A glutamate on a short target loop, flanked by a methionine and an asparagine, is the landmark of this site on the acetolactate synthase small subunit from Thermoflavimicrobium. The binder is a nanobody. All structures and effects on binding described here come from a prediction model, not from laboratory measurement.

Target: MRHTVELLMKNKTTALSRVLGLYTRRGLEIDQLTFNEMENPELSHMSITMKCDPSVLDQMVKLLDKQIDVLQVQKV

Starting nanobody: EVQLQASGGGFVQPGGSLRLSCAASGATFNILEMGWFRQAPGKEREFVSAIYVLFGDLHYYADSVKGRFTISRDNSKNTVYLQMNSLRAEDTATYYCAWTKKITPGGVKTYWGQGTQVTVSS

Numbering is sequential along each chain, with no antibody scheme. The landmark, target E39, meets binder E33, F37, T110 and W112, while CDR2 lies against neighbouring target strands around L8 and Q72. Mutations are always in the binder, and each mutant is compared with the parent, the best design so far.

## Mutant 1

F55→Y adds a hydroxyl to a CDR2 ring that lies against target E6, L7, L8, H45, Q72 and Q74. The mutation is predicted to be advantageous and is carried forward. Y55 gives up that packing for a backbone hydrogen bond to target Q72. Binder L54 also bonds to Q72 and moves onto target L7 and L8, suggesting that the loop settles better along the strand.

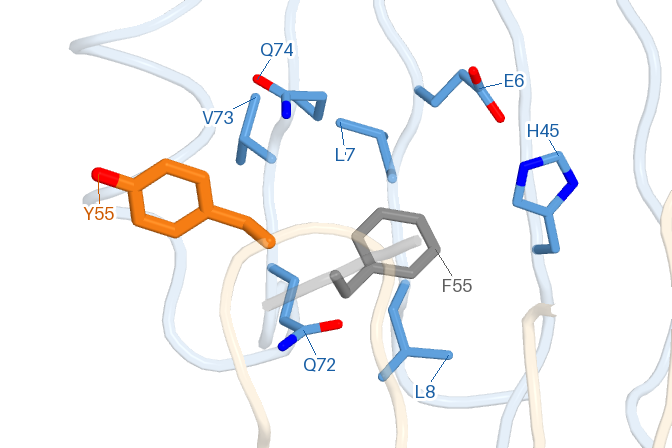
F55→Y near target L8, H45 and Q72, with the old side chain gray, the new one orange and target residues blue. Each close-up shows one of several predicted models, with close polar atoms joined by dashes; a bond that most other predictions lack is treated as absent in the text.

## Mutant 2

E33→D, Y55→I, K102→E and T110→V alter residues that bond, respectively, to the target's E39–N40 backbone, Q72, E6 and E39. The set is predicted to be severely damaging, and the model cannot place the binder reliably. Putting an acid opposite target E6 and removing the hydroxyl at 110 are both plausible causes.

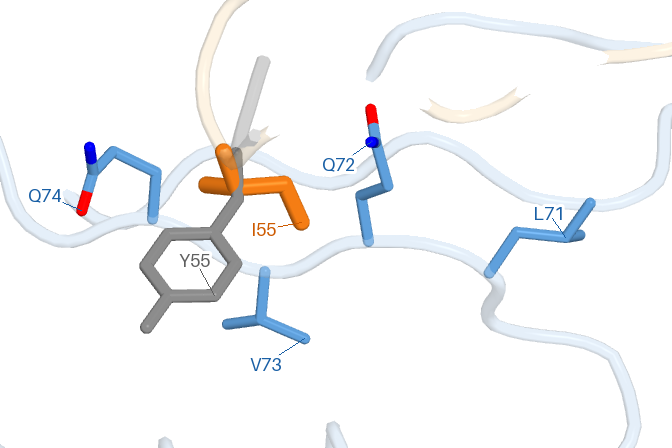
Y55→I, overlaid on the parent's pose, near target L71 to Q74.

## Mutant 3

L54→I reshapes a side chain resting on target E6, L7, L8, Q72 and Q74, while D57→L replaces one that grazes Q72. The pair comes out behind in the prediction. I54 reaches target H45 but loses L7, Q74 and the backbone bond to Q72, and L57 adds nothing. The lost bond may matter, though neither mutation is isolated.

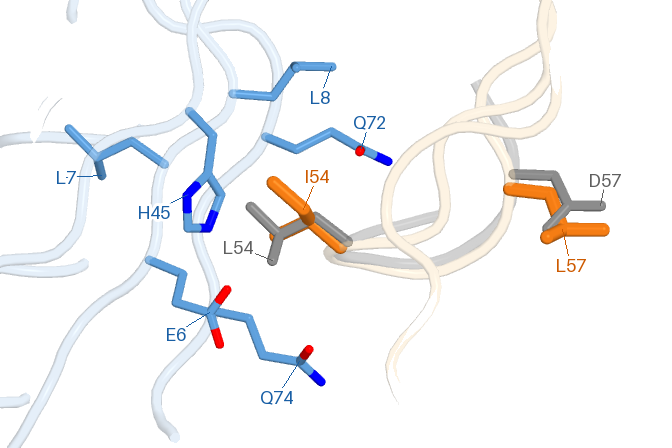
L54→I and D57→L near target L8, H45 and Q72.

## Mutant 4

L32→D, E33→N, Y52→K and G106→K change three residues that cover target M38 and a glycine whose backbone bonds to target N36. This mutant falls far behind in the prediction, with no dependable docking. Charges probably suit the greasy surface around M38 poorly.

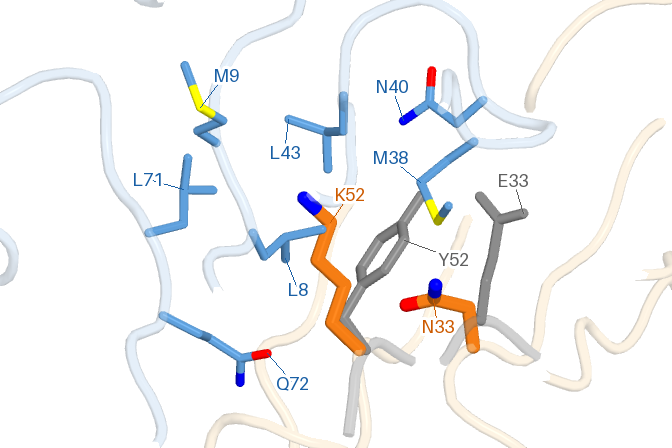
Y52→K and E33→N, overlaid on the parent's pose, near target L8, M38 and N40.

## Mutant 5

Y55→F, G56→N and L58→I change residues along target Q72, with L58 also touching L71; G106→S changes the partner of target N36. The combination is predicted to be damaging. F55 reclaims its original contacts, binder L54 leaves target E6, L7 and L8, and I58 loses L71. S106 adds target T34. The likely problem is a reversal of the first mutant's loop arrangement.

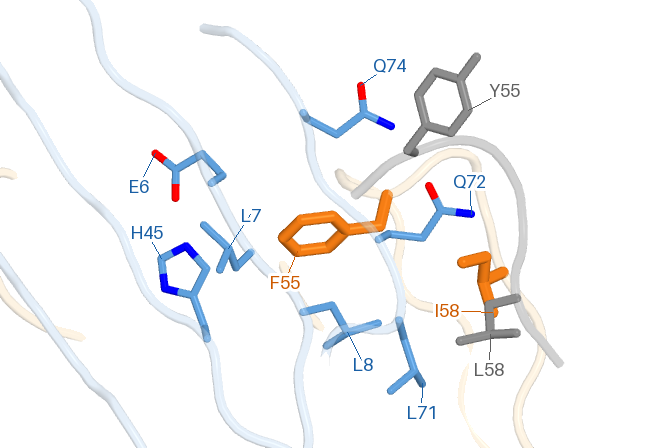
Y55→F and L58→I near target L8, L71 and Q72.

## Mutant 6

Y55→S shrinks a residue whose backbone bonds to target Q72, and V108→L lengthens a CDR3 side chain on target N36. The mutant comes out ahead in the prediction and becomes the parent. S55 only brushes the target, but binder L54 gains a backbone bond to target Q74, and L108 reaches target H45. Either a closer strand fit or the longer reach could explain the gain.

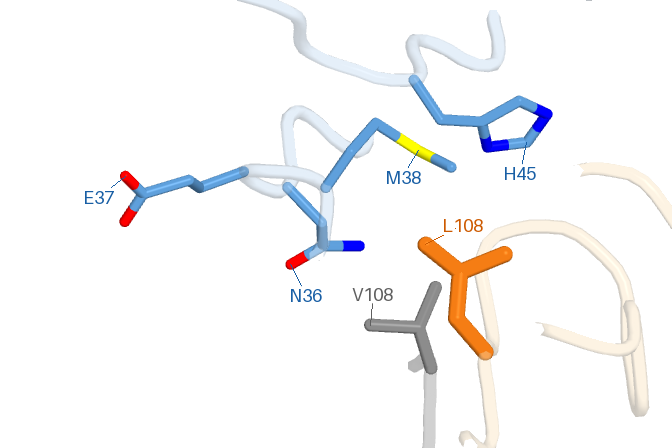
V108→L near target N36, M38 and H45.

## Mutant 7

L32→A trims a contact with target M38 and H45, and T110→I removes a hydroxyl bonded to target E39. Together they are predicted to be highly damaging. A32 makes no lasting contact, and I110 touches E39 without bonding. Binder K102 gains a bond to target Q74, but bonds to target N40 and N36 vanish, suggesting a wider loosening.

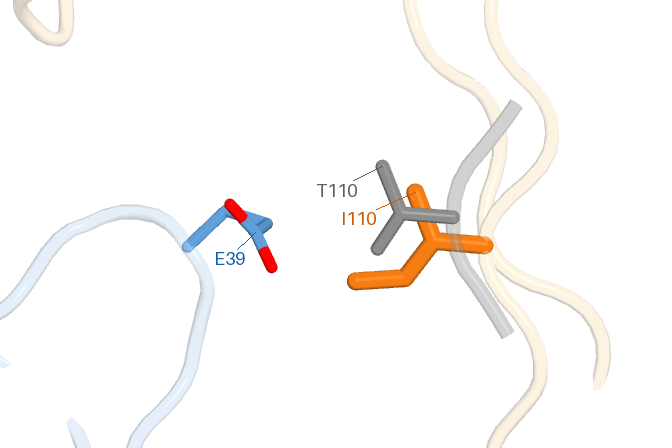
T110→I beside target E39.

## Mutant 8

V53→T and P105→S affect residues that skim target Q72 and Q32, respectively. They come with L54→I, on the target patch around L8, and T110→S, at the bond to target E39. The set is predicted to be advantageous, and all four are kept.

S110 preserves its bond, while T53 and S105 offer little direct contact. I54 gains target H45 and loses L7 and Q74, but this time retains its backbone bond to Q72, which binder S55 now also bonds to. The contrast with mutant 3 suggests that isoleucine's effect depends on its neighbours.

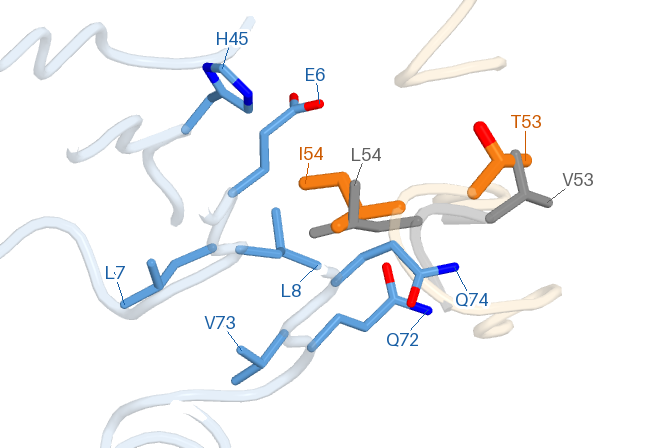
L54→I and V53→T near target L8, H45 and Q72.

## Mutant 9

L32→I swaps isomers at a CDR1 position now touching only target H45. It is predicted to be tolerated, with no real change, so the parent stays. I32 adds target M38, but either hydrophobic shape apparently serves.

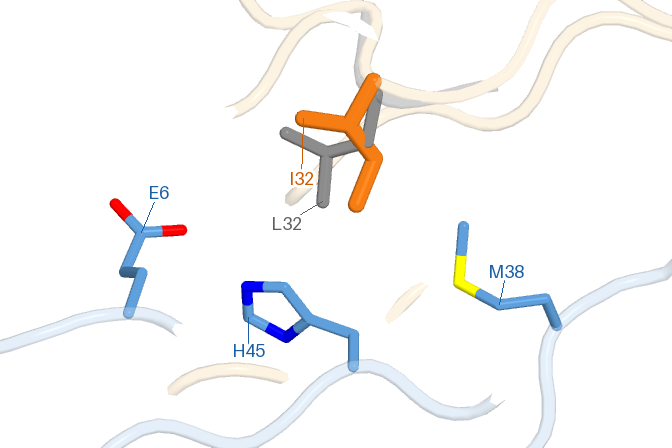
L32→I near target E6, M38 and H45.

## Mutant 10

I54→N and L58→I alter the packing on target L8 and L71, while G106→T and S110→N alter the partners of target N36 and E39. The prediction puts this mutant far behind and finds no convincing complex. Lost hydrophobic cover and crowding in CDR3 may both contribute.

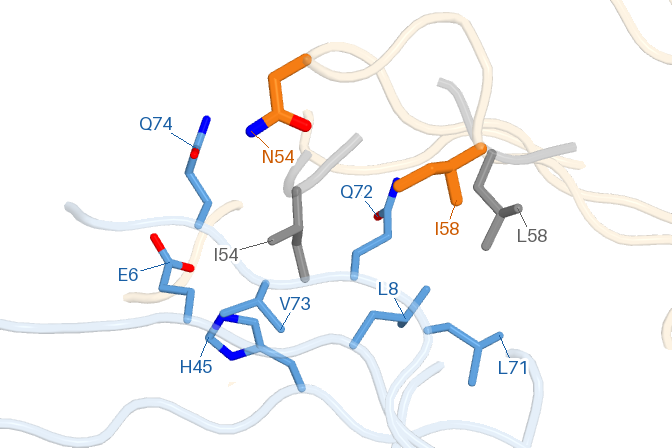
I54→N and L58→I, overlaid on the parent's pose, near target L8, L71 and Q72.

## Mutant 11

E33→F, Y52→N, I54→Q and K102→Y replace the contacts with the target's E39–N40 backbone, its L8 patch and its E6 carboxylate. The result is predicted to be severely damaging, leaving the binder's placement uncertain. Polar groups replace greasy ones and rings replace charges, probably mismatching several surfaces at once.

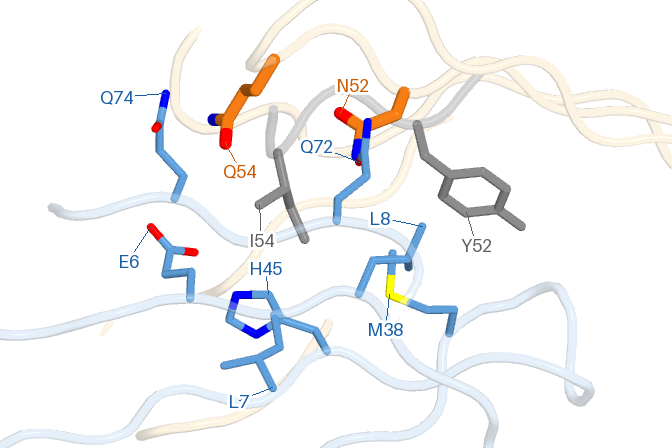
I54→Q and Y52→N, overlaid on the parent's pose, near target L8, M38 and Q72.

## Mutant 12

S55→Y and G56→Y enlarge residues bonded through their backbones to target Q72. G106→S and L108→M change residues on target N36, with L108 also on H45. The mutant comes out behind in the prediction. The Q72 bonds survive, but S106 shifts to target T34 and M108 to M38. Both leave N36, which may be the cost.

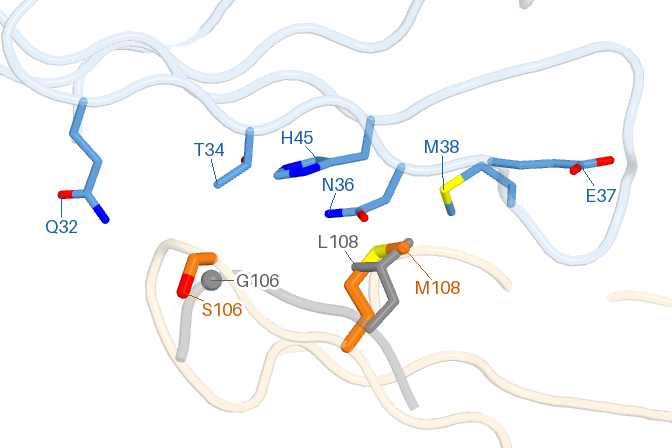
L108→M and G106→S near target T34, N36 and M38.

## Mutant 13

I54→V shortens the side chain on target E6, L8, H45 and Q72. The prediction is essentially unchanged: valine is tolerated but not adopted. It trades target H45 for L7 and keeps the Q72 backbone bond, so a smaller hydrophobe seems sufficient.

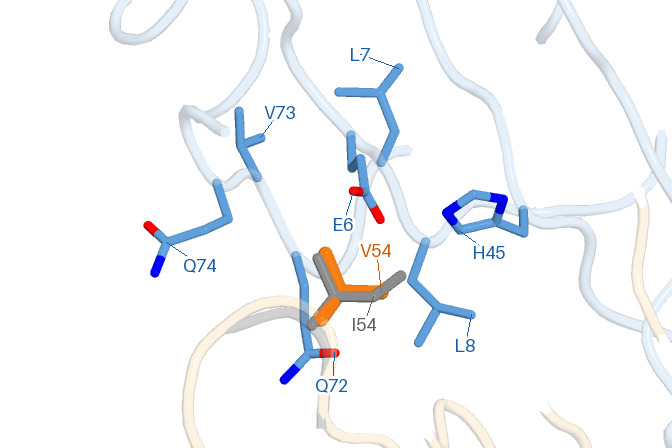
I54→V near target L7, L8 and H45.

## Mutant 14

L32→T, L58→N and L108→R replace leucines on target H45, L71 and N36, and E33→K reverses the charge facing the target's E39–N40 backbone. This is predicted to be highly damaging, and no trustworthy arrangement emerges. Lysine cannot accept hydrogen bonds as glutamate does, and the lost leucines probably add to the harm.

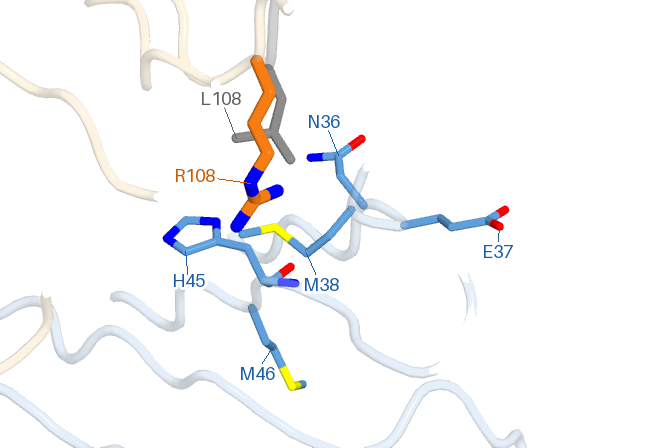
L108→R, overlaid on the parent's pose, near target N36, M38 and H45.

## Mutant 15

I54→N makes the residue on target L8 and H45 polar, and T100→S trims one at the fringe of target E39. The pair is predicted to be damaging. N54 gains bonds to target E6 and Q74 but leaves L8 and H45, while S100 stays peripheral. The extra bonds apparently do not repay the lost packing.

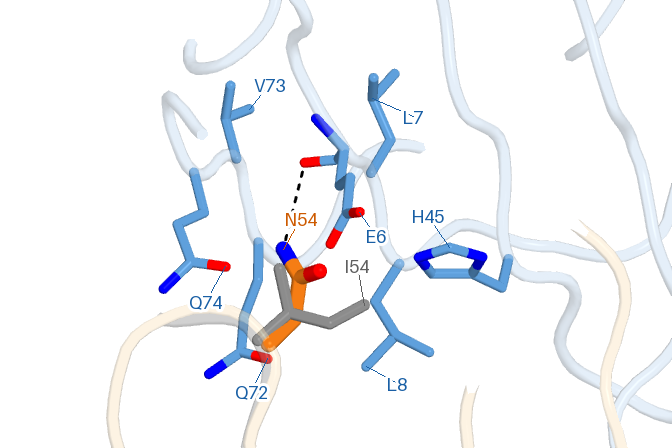
I54→N near target E6, L8 and Q74.

## Mutant 16

Y52→S removes a ring that covers target L8, M38 and L43 and bonds to N40. S55→K, G56→F and L58→F add bulk along target Q72. The mutant lands far behind in the prediction. F58 gains target L8, but S52 keeps only L8, and binder E33 loses its bonds to the target loop. The tyrosine may help hold that loop against E33.

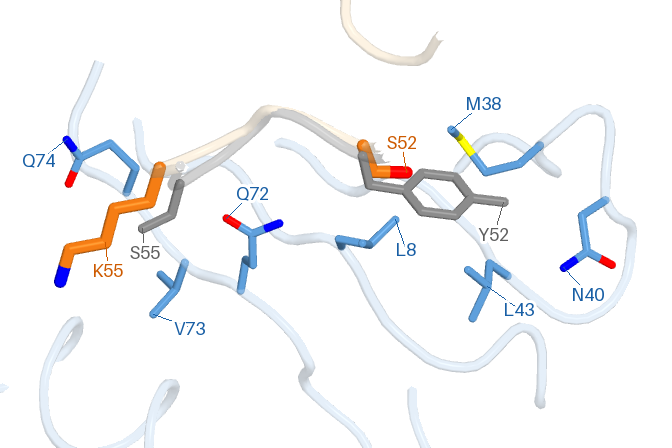
Y52→S and S55→K near target M38, N40 and Q72.

## Mutant 17

Y52→F removes only the hydroxyl from the ring that bonds to target N40. It is predicted to be damaging. F52 still covers target L8, M38 and L43, so the missing hydrogen bond is the likely cause.

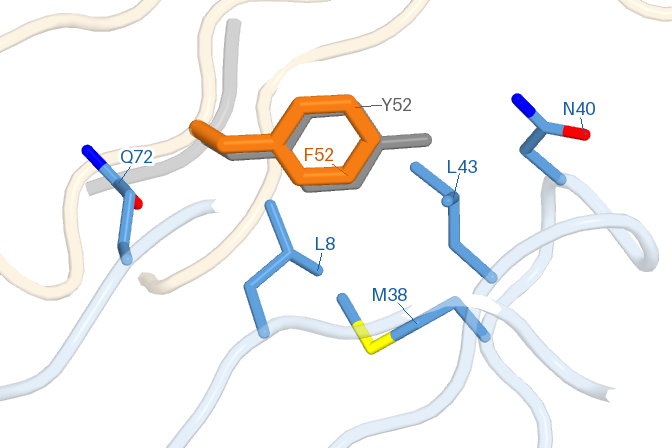
Y52→F near target L8, M38, N40 and L43.

## Mutant 18

E33→H and Y52→V change two residues that touch target M38 and bond to N40. They come out far behind in the prediction. H33 touches the loop without bonding, V52 reaches only target L8, and binder Y60 loses its bond to target K10. The loop has probably lost too much support.

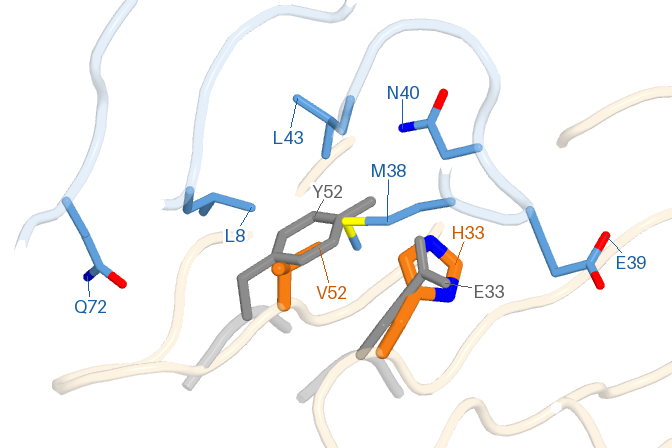
Y52→V and E33→H near target L8 and M38 to N40.

## Mutant 19

L58→Y enlarges the residue on target L71 and Q72, and L108→P changes the one on target N36 and H45. The pair is predicted to be damaging. Y58 keeps its contacts, but binder Y60 leaves L71 and P108 misses H45. Crowding by the ring or proline's short reach could be responsible.

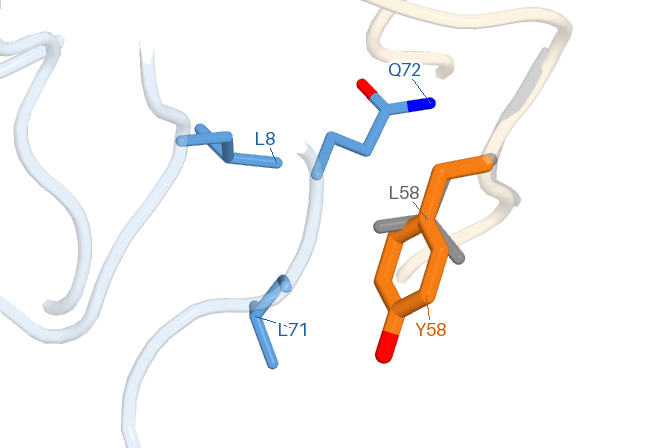
L58→Y near target L8, L71 and Q72.

## What the target wants

The best design is mutant 8, far ahead of the start in the prediction and with a confidently modelled interface. It carries V53→T, L54→I, F55→S, P105→S, V108→L and T110→S.

Final nanobody: EVQLQASGGGFVQPGGSLRLSCAASGATFNILEMGWFRQAPGKEREFVSAIYTISGDLHYYADSVKGRFTISRDNSKNTVYLQMNSLRAEDTATYYCAWTKKITSGGLKSYWGQGTQVTVSS

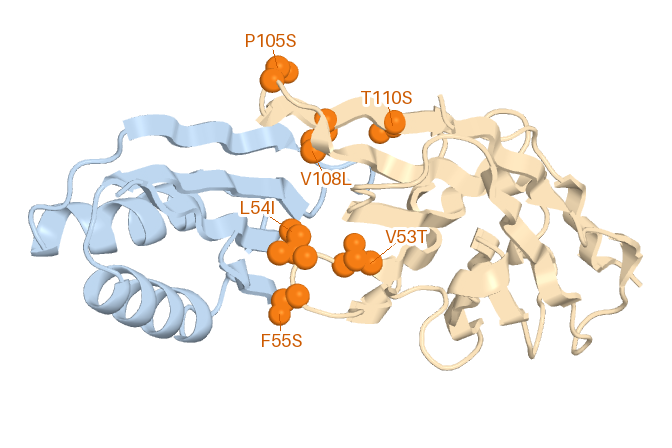
The final complex, with the target pale blue, the binder pale orange and side chains that differ from the start as orange spheres.

At the target's M38–N40 loop, the predictions favor binder Y52, with both ring and hydroxyl, E33 to accept backbone hydrogen bonds, and a small hydroxyl residue at 110 for target E39. Framework F37, F47, W112 and Y60 complete this side, though none was varied.

On the strands, they favor an aliphatic residue at binder 54 over target L8, with serine and glycine at 55 and 56 bonding through their backbones to target Q72. They also favor leucine or isoleucine at binder 32, leucine at 58 and 108, K102 opposite target E6, and G106 beside target N36. Support for E33 and most of these positions comes from combined mutations, so it is less certain than for Y52.

The changes to avoid, by these predictions, are stripping the hydrogen bonds to the target loop, putting polar or charged groups on the hydrophobic contacts, and returning phenylalanine to binder position 55.